Researcher: How does a nanobody grip a site where aromatic side chains lie among positive charges, with loops at the edges? The target is mammalian cytochrome c oxidase assembly factor 6 homolog.

Its sequence is: MAAPSMKERQACWGARDLYWRCLDDNAEDAARCQKLRSSFEASCPQQWIKYFDKRRDYLKFKEKFEAGGFQSSQSTENS

The starting nanobody is: QVQLQQSGGGLVQAGGSLRLSCAASGRTDGIIAIGWFRQAPGKEREFVGGINLTEDTITYADSVRGRFTISRDDAKATVYLQMNSLKPEDTAVYYCATSNEFGDIRRPSTYSIWGQGTQVTVSS

Backbone model:
């Protein structure tokens, strides 16, 4: 079995985006997004699902880091 | 199991071009990334460029950016490295590799399956 075709990749990305949008809209509450999670899992290779889950975790961590004061040691702000 | 068969390579004068091929067979549906690496005598294996299939993105090492191009033919399950404006410093054994795991695509340790290598020699 070759790597997923462009059509298969596009279907996987689409299902991922719907699931991620649902998480964005529901404060990351996966329980509210189970139907879309199932579609995502059905549309993507298993290794890609693992990759995307880790990538979303990374992106959410990066978002909090930048918002939450990444300048703790090098800040020039006095107040 | 994924198997990688490399082809291309050889001897070329400085300023010339070569195209390397890396054909994948077997269970390829879980591949996350495909990378090109090279190793000159007495040096560590270094990243040349790679494709992250899950992001549809291509990354190049600074030393080859603008001179090398990565492309793929999904129907043939083959990735190509087009090498233009070759320099003697590009002389090395070139390897393609695949990864099924999340990781930094620039690091050799991210990759579990490697091609057999092909020699590229650029004469001055």
């Amino acid at each position: 079995m070759a790597a997923p075709s462009m059509k298969e990749r596009q279907a996987c990305w689409g299902a991922r985006d719907l699931y991620w949008r649902c998480l964005d809209d529901n404060a990351e509450d996966a329980a509210r997004c189970q139907k879309l999670r199932s579609s995502f899992e059905a549309s993507c290779p298993q290794q890609w699902i693992k990759y995307f889950d880790k990538r979303r975790d990374y992106l959410k961590f990066k978002e909090k880091f930048e918002a939450g004061g990444f300048q703790s040691s090098q800040s020039t702000e006095n107040s | 199991q994924v198997q990688l068969q490399q082809s291309g390579g050889g001897l070329v004068q400085a300023g010339g071009s070569l195209r390397l091929s890396c054909a994948a067979s077997g269970r390829t549906d879980g591949i996350i990334a495909i990378g090109w690496f090279r190793q000159a005598p007495g040096k560590e294996r270094e990243f040349v460029g790679g494709i992250n299939l899950t992001e549809d993105t291509i990354t190049y090492a600074d030393s080859v950016r603008g001179r090398f191009t990565i492309s793929r033919d999904d129907a043939k399950a083959t990735v190509y490295l087009q090498m233009n404006s070759l320099k003697p410093e590009d002389t090395a054994v070139y390897y393609c590799a695949t990864s099924n795991e999340f990781g930094d695509i620039r690091r050799p340790s991210t990759y579990s399956i490697w091609g057999q290598g092909t020699q590229v020699t650029v004469s001055s």

Modeller: It has to cover the rings while giving nearby polar groups suitable partners. All structures and outcomes here come from calculation, not experiment. Numbering is sequential along each chain, without an antibody scheme.

Researcher: In CDR2, Leu53 rests on target Ala3 and Trp48, while Glu55 hydrogen-bonds to target Tyr51 and forms a salt bridge with Arg55. How do Leu53Phe and Glu55Phe together affect the bound state?

Modeller: It is predicted to be destabilised. The variant has no reliable placement on the target, and the pair leaves the cause ambiguous.

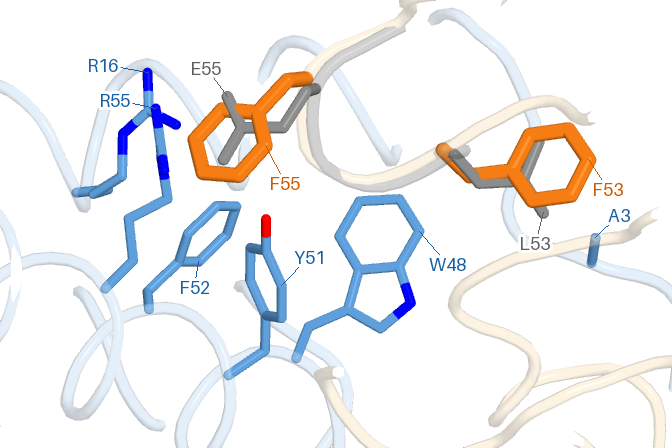
Leu53Phe and Glu55Phe overlaid on the parent's pose near target Trp48, Tyr51 and Arg55, with old side chains gray, new ones orange and target residues blue. Only one of the repeated predictions is pictured each time, with dashes for its possible hydrogen bonds; the discussion ignores those that don't recur across predictions.

Researcher: Is binding diminished with Glu55Phe alone?

Modeller: Yes, in the prediction, again without a dependable pose. Phenylalanine can supply neither the salt bridge nor the hydrogen bond, which probably explains the loss.

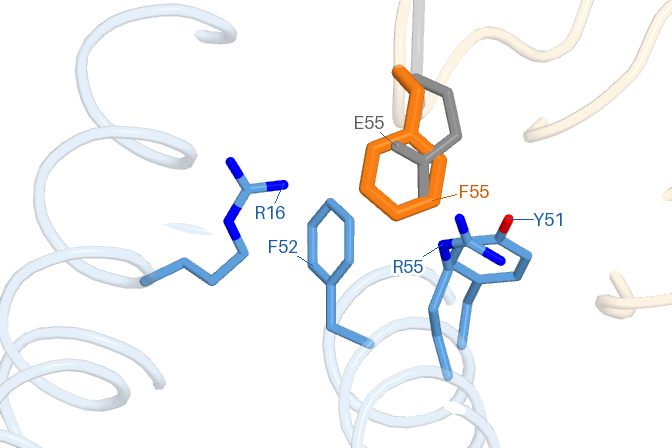
Glu55Phe overlaid on the parent's pose near target Tyr51 and Arg55.

Researcher: Asp29 in CDR1 grazes target Ala2, Ala3, Pro4, Pro45 and Trp48. Does Asp29Gly improve binding?

Modeller: No, it's predicted to be roughly neutral. Glycine skims the same residues, so the carboxylate seems to add little. The starting design remains the parent.

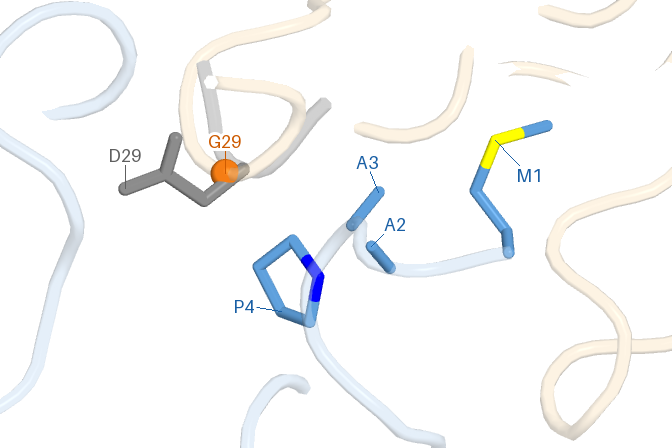
Asp29Gly beside target Ala2, Ala3 and Pro4.

Researcher: Thr28 lies against target Ala2 and hydrogen-bonds to its backbone. In CDR3, Asn100 brushes target Gln47, and Phe102 covers Tyr51 and Arg55. What's the verdict on Thr28Asn, Asn100Lys and Phe102Val?

Modeller: No real change in modelled binding, so the parent stays. Asn28 loses the bond and Val102 keeps only Tyr51, while Lys100 settles against Gln47. Gains and losses may cancel.

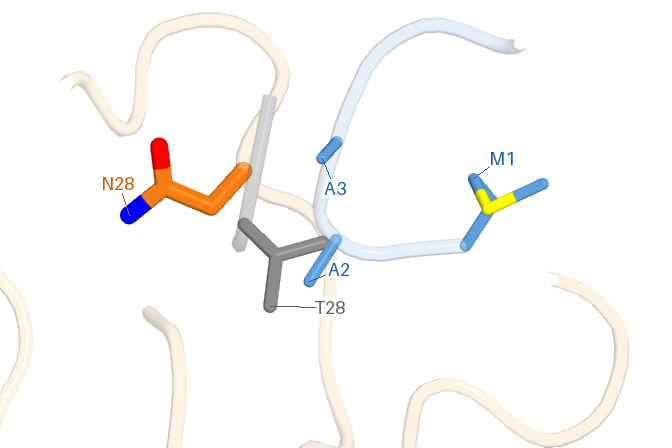
Thr28Asn beside target Met1, Ala2 and Ala3.

Researcher: Besides Thr28 on target Ala2, Gly30 lightly meets target Gln47 and Trp48, and Asp56 lies against Trp13. What's the likely effect of Thr28Leu, Gly30Ala and Asp56Thr?

Modeller: Likely a loss in binding, with no convincing pose. Leucine lacks threonine's hydroxyl and alanine restricts the backbone, but no replacement can be singled out.

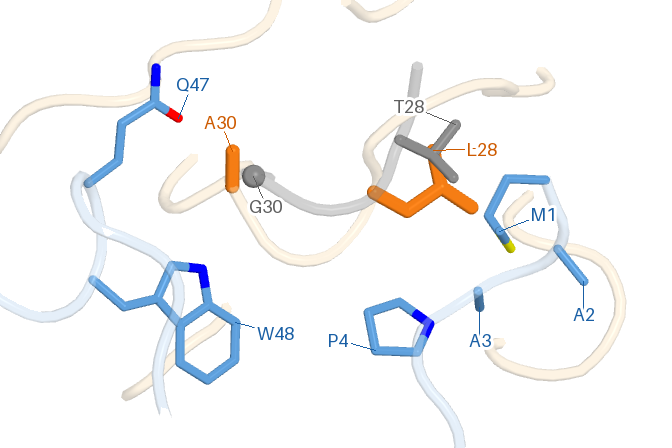
Thr28Leu and Gly30Ala near target Ala2, Gln47 and Trp48.

Researcher: Ile32 touches target Gln47, Trp48 and Tyr51, Leu53 also meets Trp48, and Phe102 shares Tyr51. What do Ile32Thr, Leu53Met and Phe102Gly do to the bound state?

Modeller: They are predicted to destabilise it, leaving the pose uncertain. Together they plausibly remove too much nonpolar cover from those rings.

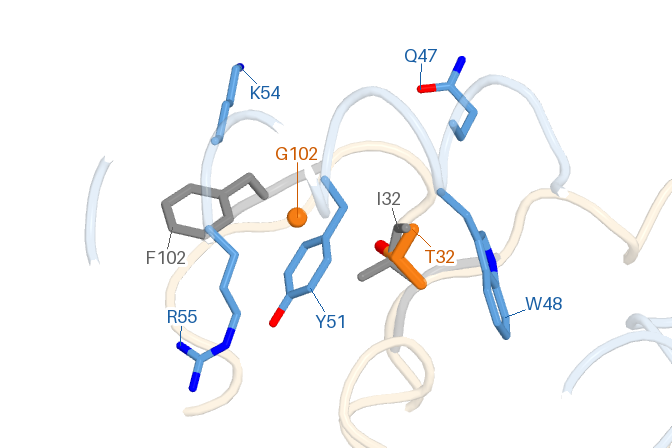
Phe102Gly and Ile32Thr overlaid on the parent's pose near target Trp48 and Tyr51.

Researcher: Asp56 contacts target Trp13, and Pro108 in CDR3 has no lasting contact. Is binding diminished with Asp56Leu and Pro108Glu?

Modeller: No, it is predicted to be enhanced, and this becomes the parent. Leu56 spreads across target Met6, Arg9 and Trp13, while Glu108 has no steady partner. Leu53 gains a backbone hydrogen bond to target Arg9, and framework Asp74 gains packing and a backbone bond with Ala3, though Thr28 releases Ala2. Leucine probably suits this largely nonpolar patch better than a carboxylate, but neither replacement is tested alone.

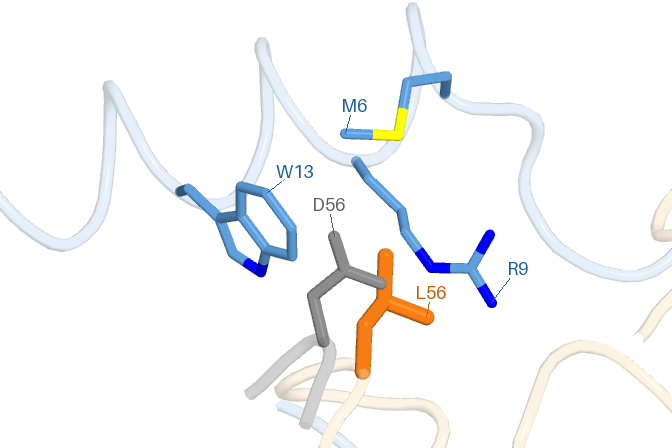
Asp56Leu beside target Met6, Arg9 and Trp13.

Researcher: Thr54 sits against target Trp48, Tyr51 and Phe52, with its backbone hydrogen-bonded to Trp13. Does Thr54Ala improve binding?

Modeller: Yes, by the prediction, and it is carried forward. Alanine keeps all those contacts, so they don't explain the gain. Perhaps a methyl fits among the rings more easily than a branched side chain with a hydroxyl to bury.

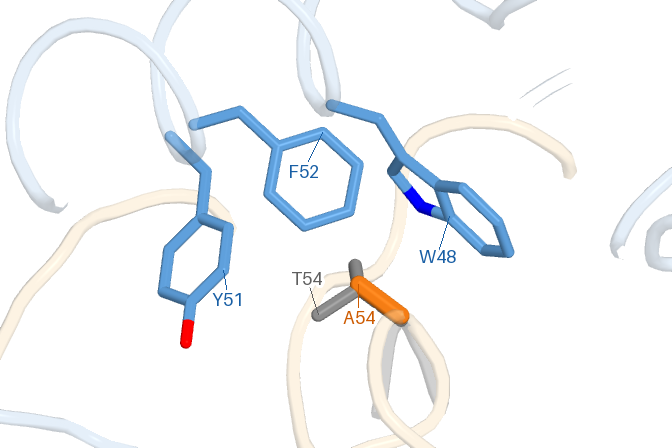
Thr54Ala beside target Trp48, Tyr51 and Phe52.

Researcher: Leu53 now bonds through its backbone to target Arg9. What's the verdict on Leu53Phe by itself?

Modeller: Unfavorable: much weaker predicted binding. The pose shifts, Phe53 only skims target Arg9, Trp13 and Trp48, and both its backbone bond and Leu56's packing on Arg9 disappear. The ring is probably too bulky here.

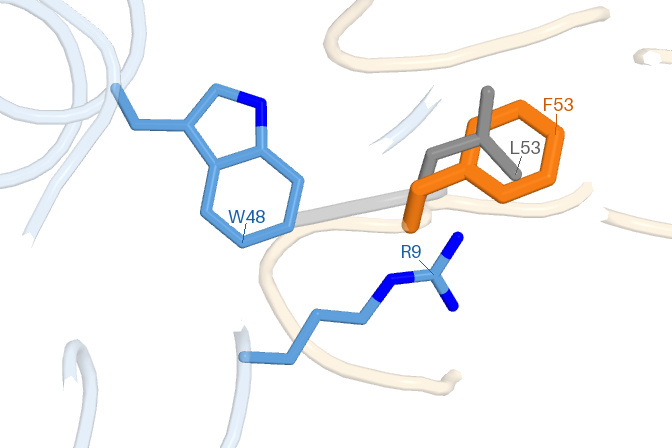
Leu53Phe near target Arg9 and Trp48.

Researcher: Ile34 and Glu101 have no persistent contacts, while Phe102 now lies against target Tyr51, Lys54, Arg55 and Tyr58. What's the likely effect of Ile34Thr, Glu101Gly and Phe102Tyr?

Modeller: Likely a gain in binding, and all three enter the parent. Tyr102 exchanges target Tyr58 for Glu77 and adds a hydrogen bond to Arg55. Thr34 and Gly101 make no steady contact but could influence loop shape, so the credit is unassigned.

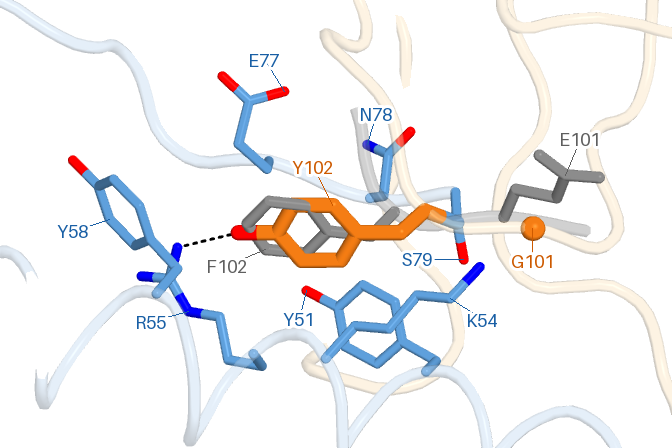
Phe102Tyr and Glu101Gly near target Tyr51, Arg55 and Glu77.

Researcher: Thr28 again bonds to the backbone of target Ala2, Ile31's backbone bonds to Trp48, and Gly103 grazes Glu77 and Asn78. How does the bound state fare with Thr28Ser, Ile31Arg and Gly103Ser?

Modeller: It is strongly destabilised in the prediction, with no trustworthy pose. A charge near Trp48 or a less flexible CDR3 might be responsible, but the effects can't be separated.

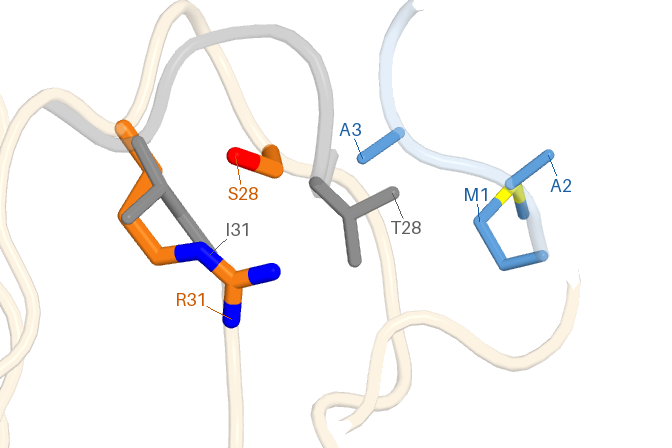
Thr28Ser and Ile31Arg overlaid on the parent's pose near target Met1, Ala2 and Ala3.

Researcher: Next to Ile31's bond to target Trp48, Ile32 covers Trp48 and Tyr51. Thr57 has no regular partner. Is binding diminished with Ile31Leu, Ile32Val and Thr57Arg?

Modeller: No, predicted binding is about the same, and the parent stays. Leu31 retains the backbone bond, while Val32 loses Trp48. Arg57 forms a salt bridge with target Glu77 and bonds to Asn78's backbone, but approaches the positive Arg55. These effects may offset one another.

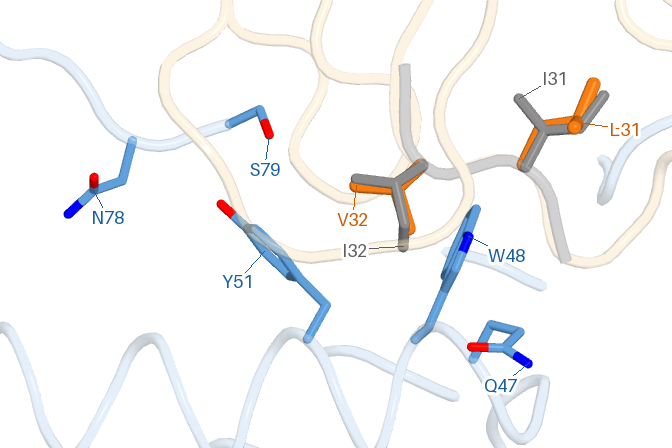
Ile32Val and Ile31Leu near target Trp48 and Tyr51.

Researcher: Ala33 makes no stable contact, and Asn100 just reaches target Gln47. Do Ala33Ser and Asn100Ser improve binding?

Modeller: No, they're computed to be roughly neutral and aren't kept. Asp74 picks up packing on target Ser5, but both serines stay as peripheral as the residues they replace, which may be why little changes.

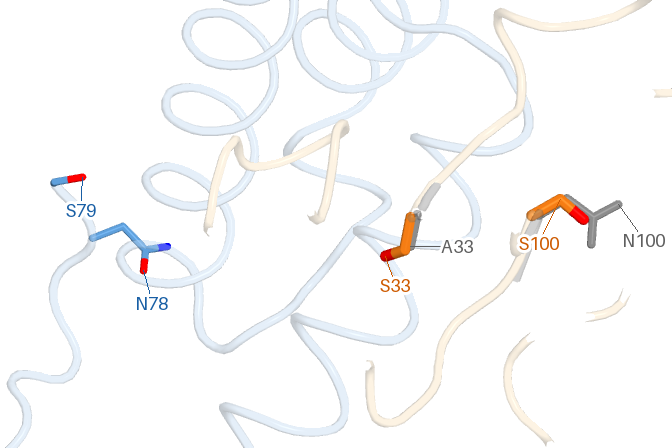
Asn100Ser and Ala33Ser with target Asn78 and Ser79.

Researcher: Tyr102 touches target Tyr51, Lys54, Arg55 and Glu77, and hydrogen-bonds to Arg55. What's the verdict on Tyr102Phe?

Modeller: Indifferent: no real predicted change, so tyrosine stays. Phenylalanine loses the bond and trades Glu77 for Tyr58, while the binder's Glu55 gains packing on target Arg55. The hydroxyl therefore seems unlikely to explain the earlier three-replacement gain by itself.

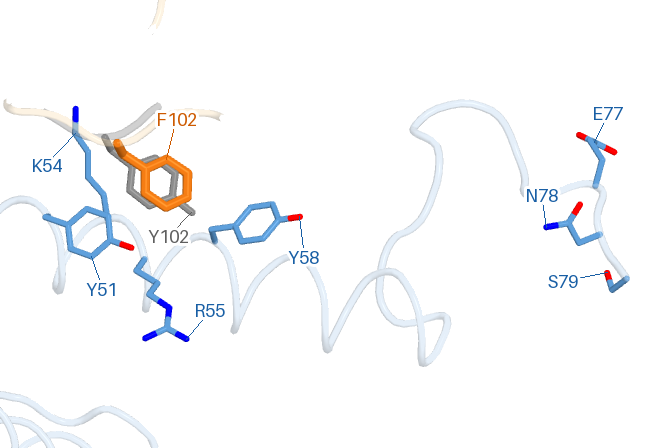
Tyr102Phe near target Tyr51, Arg55, Tyr58 and Glu77.

Researcher: Gly101 has no consistent contact with the target. What's the likely effect of Gly101Gln?

Modeller: Likely no real change in binding, and it isn't adopted. Glutamine finds no partner either, suggesting that glycine's flexibility is not essential here.

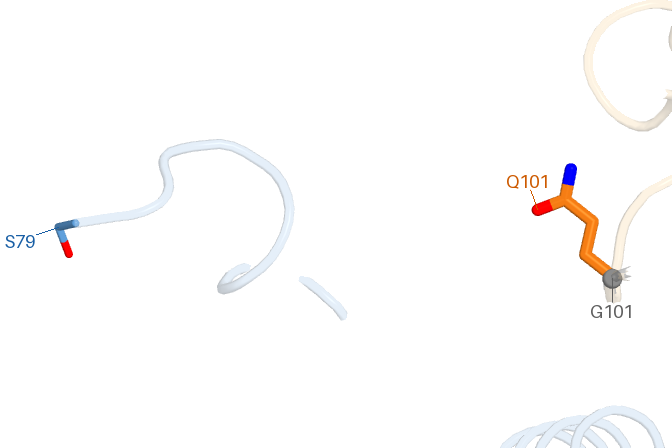
Gly101Gln with target Ser79.

Researcher: Asn52 in CDR2 hydrogen-bonds to target Tyr51. How would you characterise the impact of Asn52Phe on the bound state?

Modeller: It is predicted to be greatly destabilised. Phe52 leans on Tyr51 but cannot hydrogen-bond through its ring. Packing apparently fails to replace that polar link, and the extra bulk may crowd the loop.

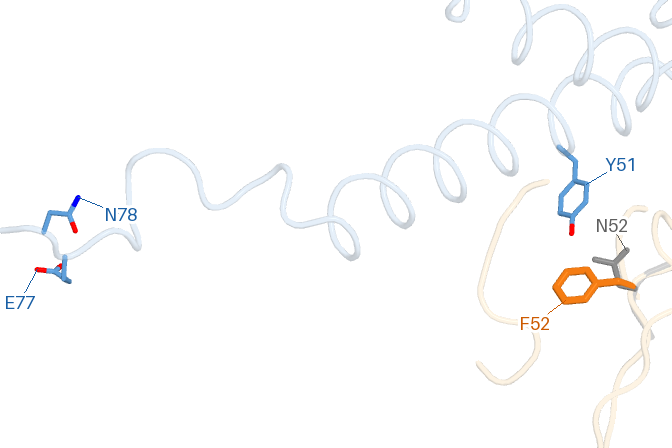
Asn52Phe near target Tyr51, Glu77 and Asn78.

Researcher: Which design is best overall?

Modeller: The parent carrying Ile34Thr, Thr54Ala, Asp56Leu, Glu101Gly, Phe102Tyr and Pro108Glu. Its predicted binding is far better than the start's, with a confidently modelled interface.

Its sequence is: QVQLQQSGGGLVQAGGSLRLSCAASGRTDGIIATGWFRQAPGKEREFVGGINLAELTITYADSVRGRFTISRDDAKATVYLQMNSLKPEDTAVYYCATSNGYGDIRRESTYSIWGQGTQVTVSS

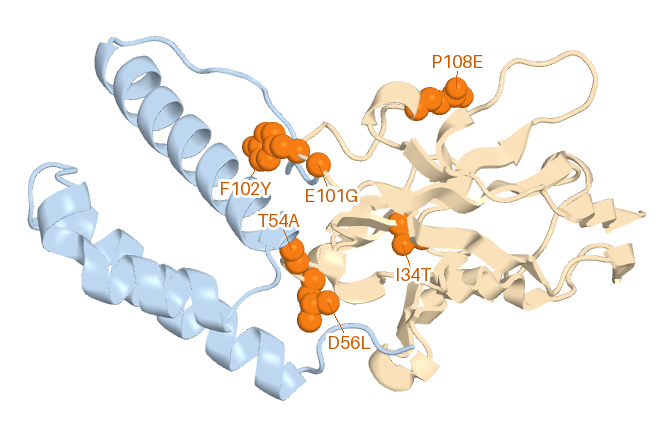
The whole final complex, with the target pale blue, the binder pale orange and side chains that differ from the start as orange spheres.

Researcher: What does this target want from a binder?

Modeller: The predictions favor a closely fitted CDR2. Asn52 and Glu55 supply hydrogen bonds to target Tyr51, and Glu55 pairs with Arg55. Leu53 and a small Ala54 accompany backbone bonds to target Arg9 and Trp13, while nonpolar Leu56 covers Met6, Arg9 and Trp13.

Around that core, the binder's Ile31 backbone and nonpolar Ile32 hold target Trp48, Asp74 pairs with Arg9, and either tyrosine or phenylalanine at binder position 102 covers Tyr51 and Arg55. Binder positions 29, 33, 100 and 101 appear tolerant of the replacements tried. Avoid phenylalanine at binder positions 52, 53 and 55: although the site is aromatic, the predictions favor polar partners and compact nonpolar side chains there.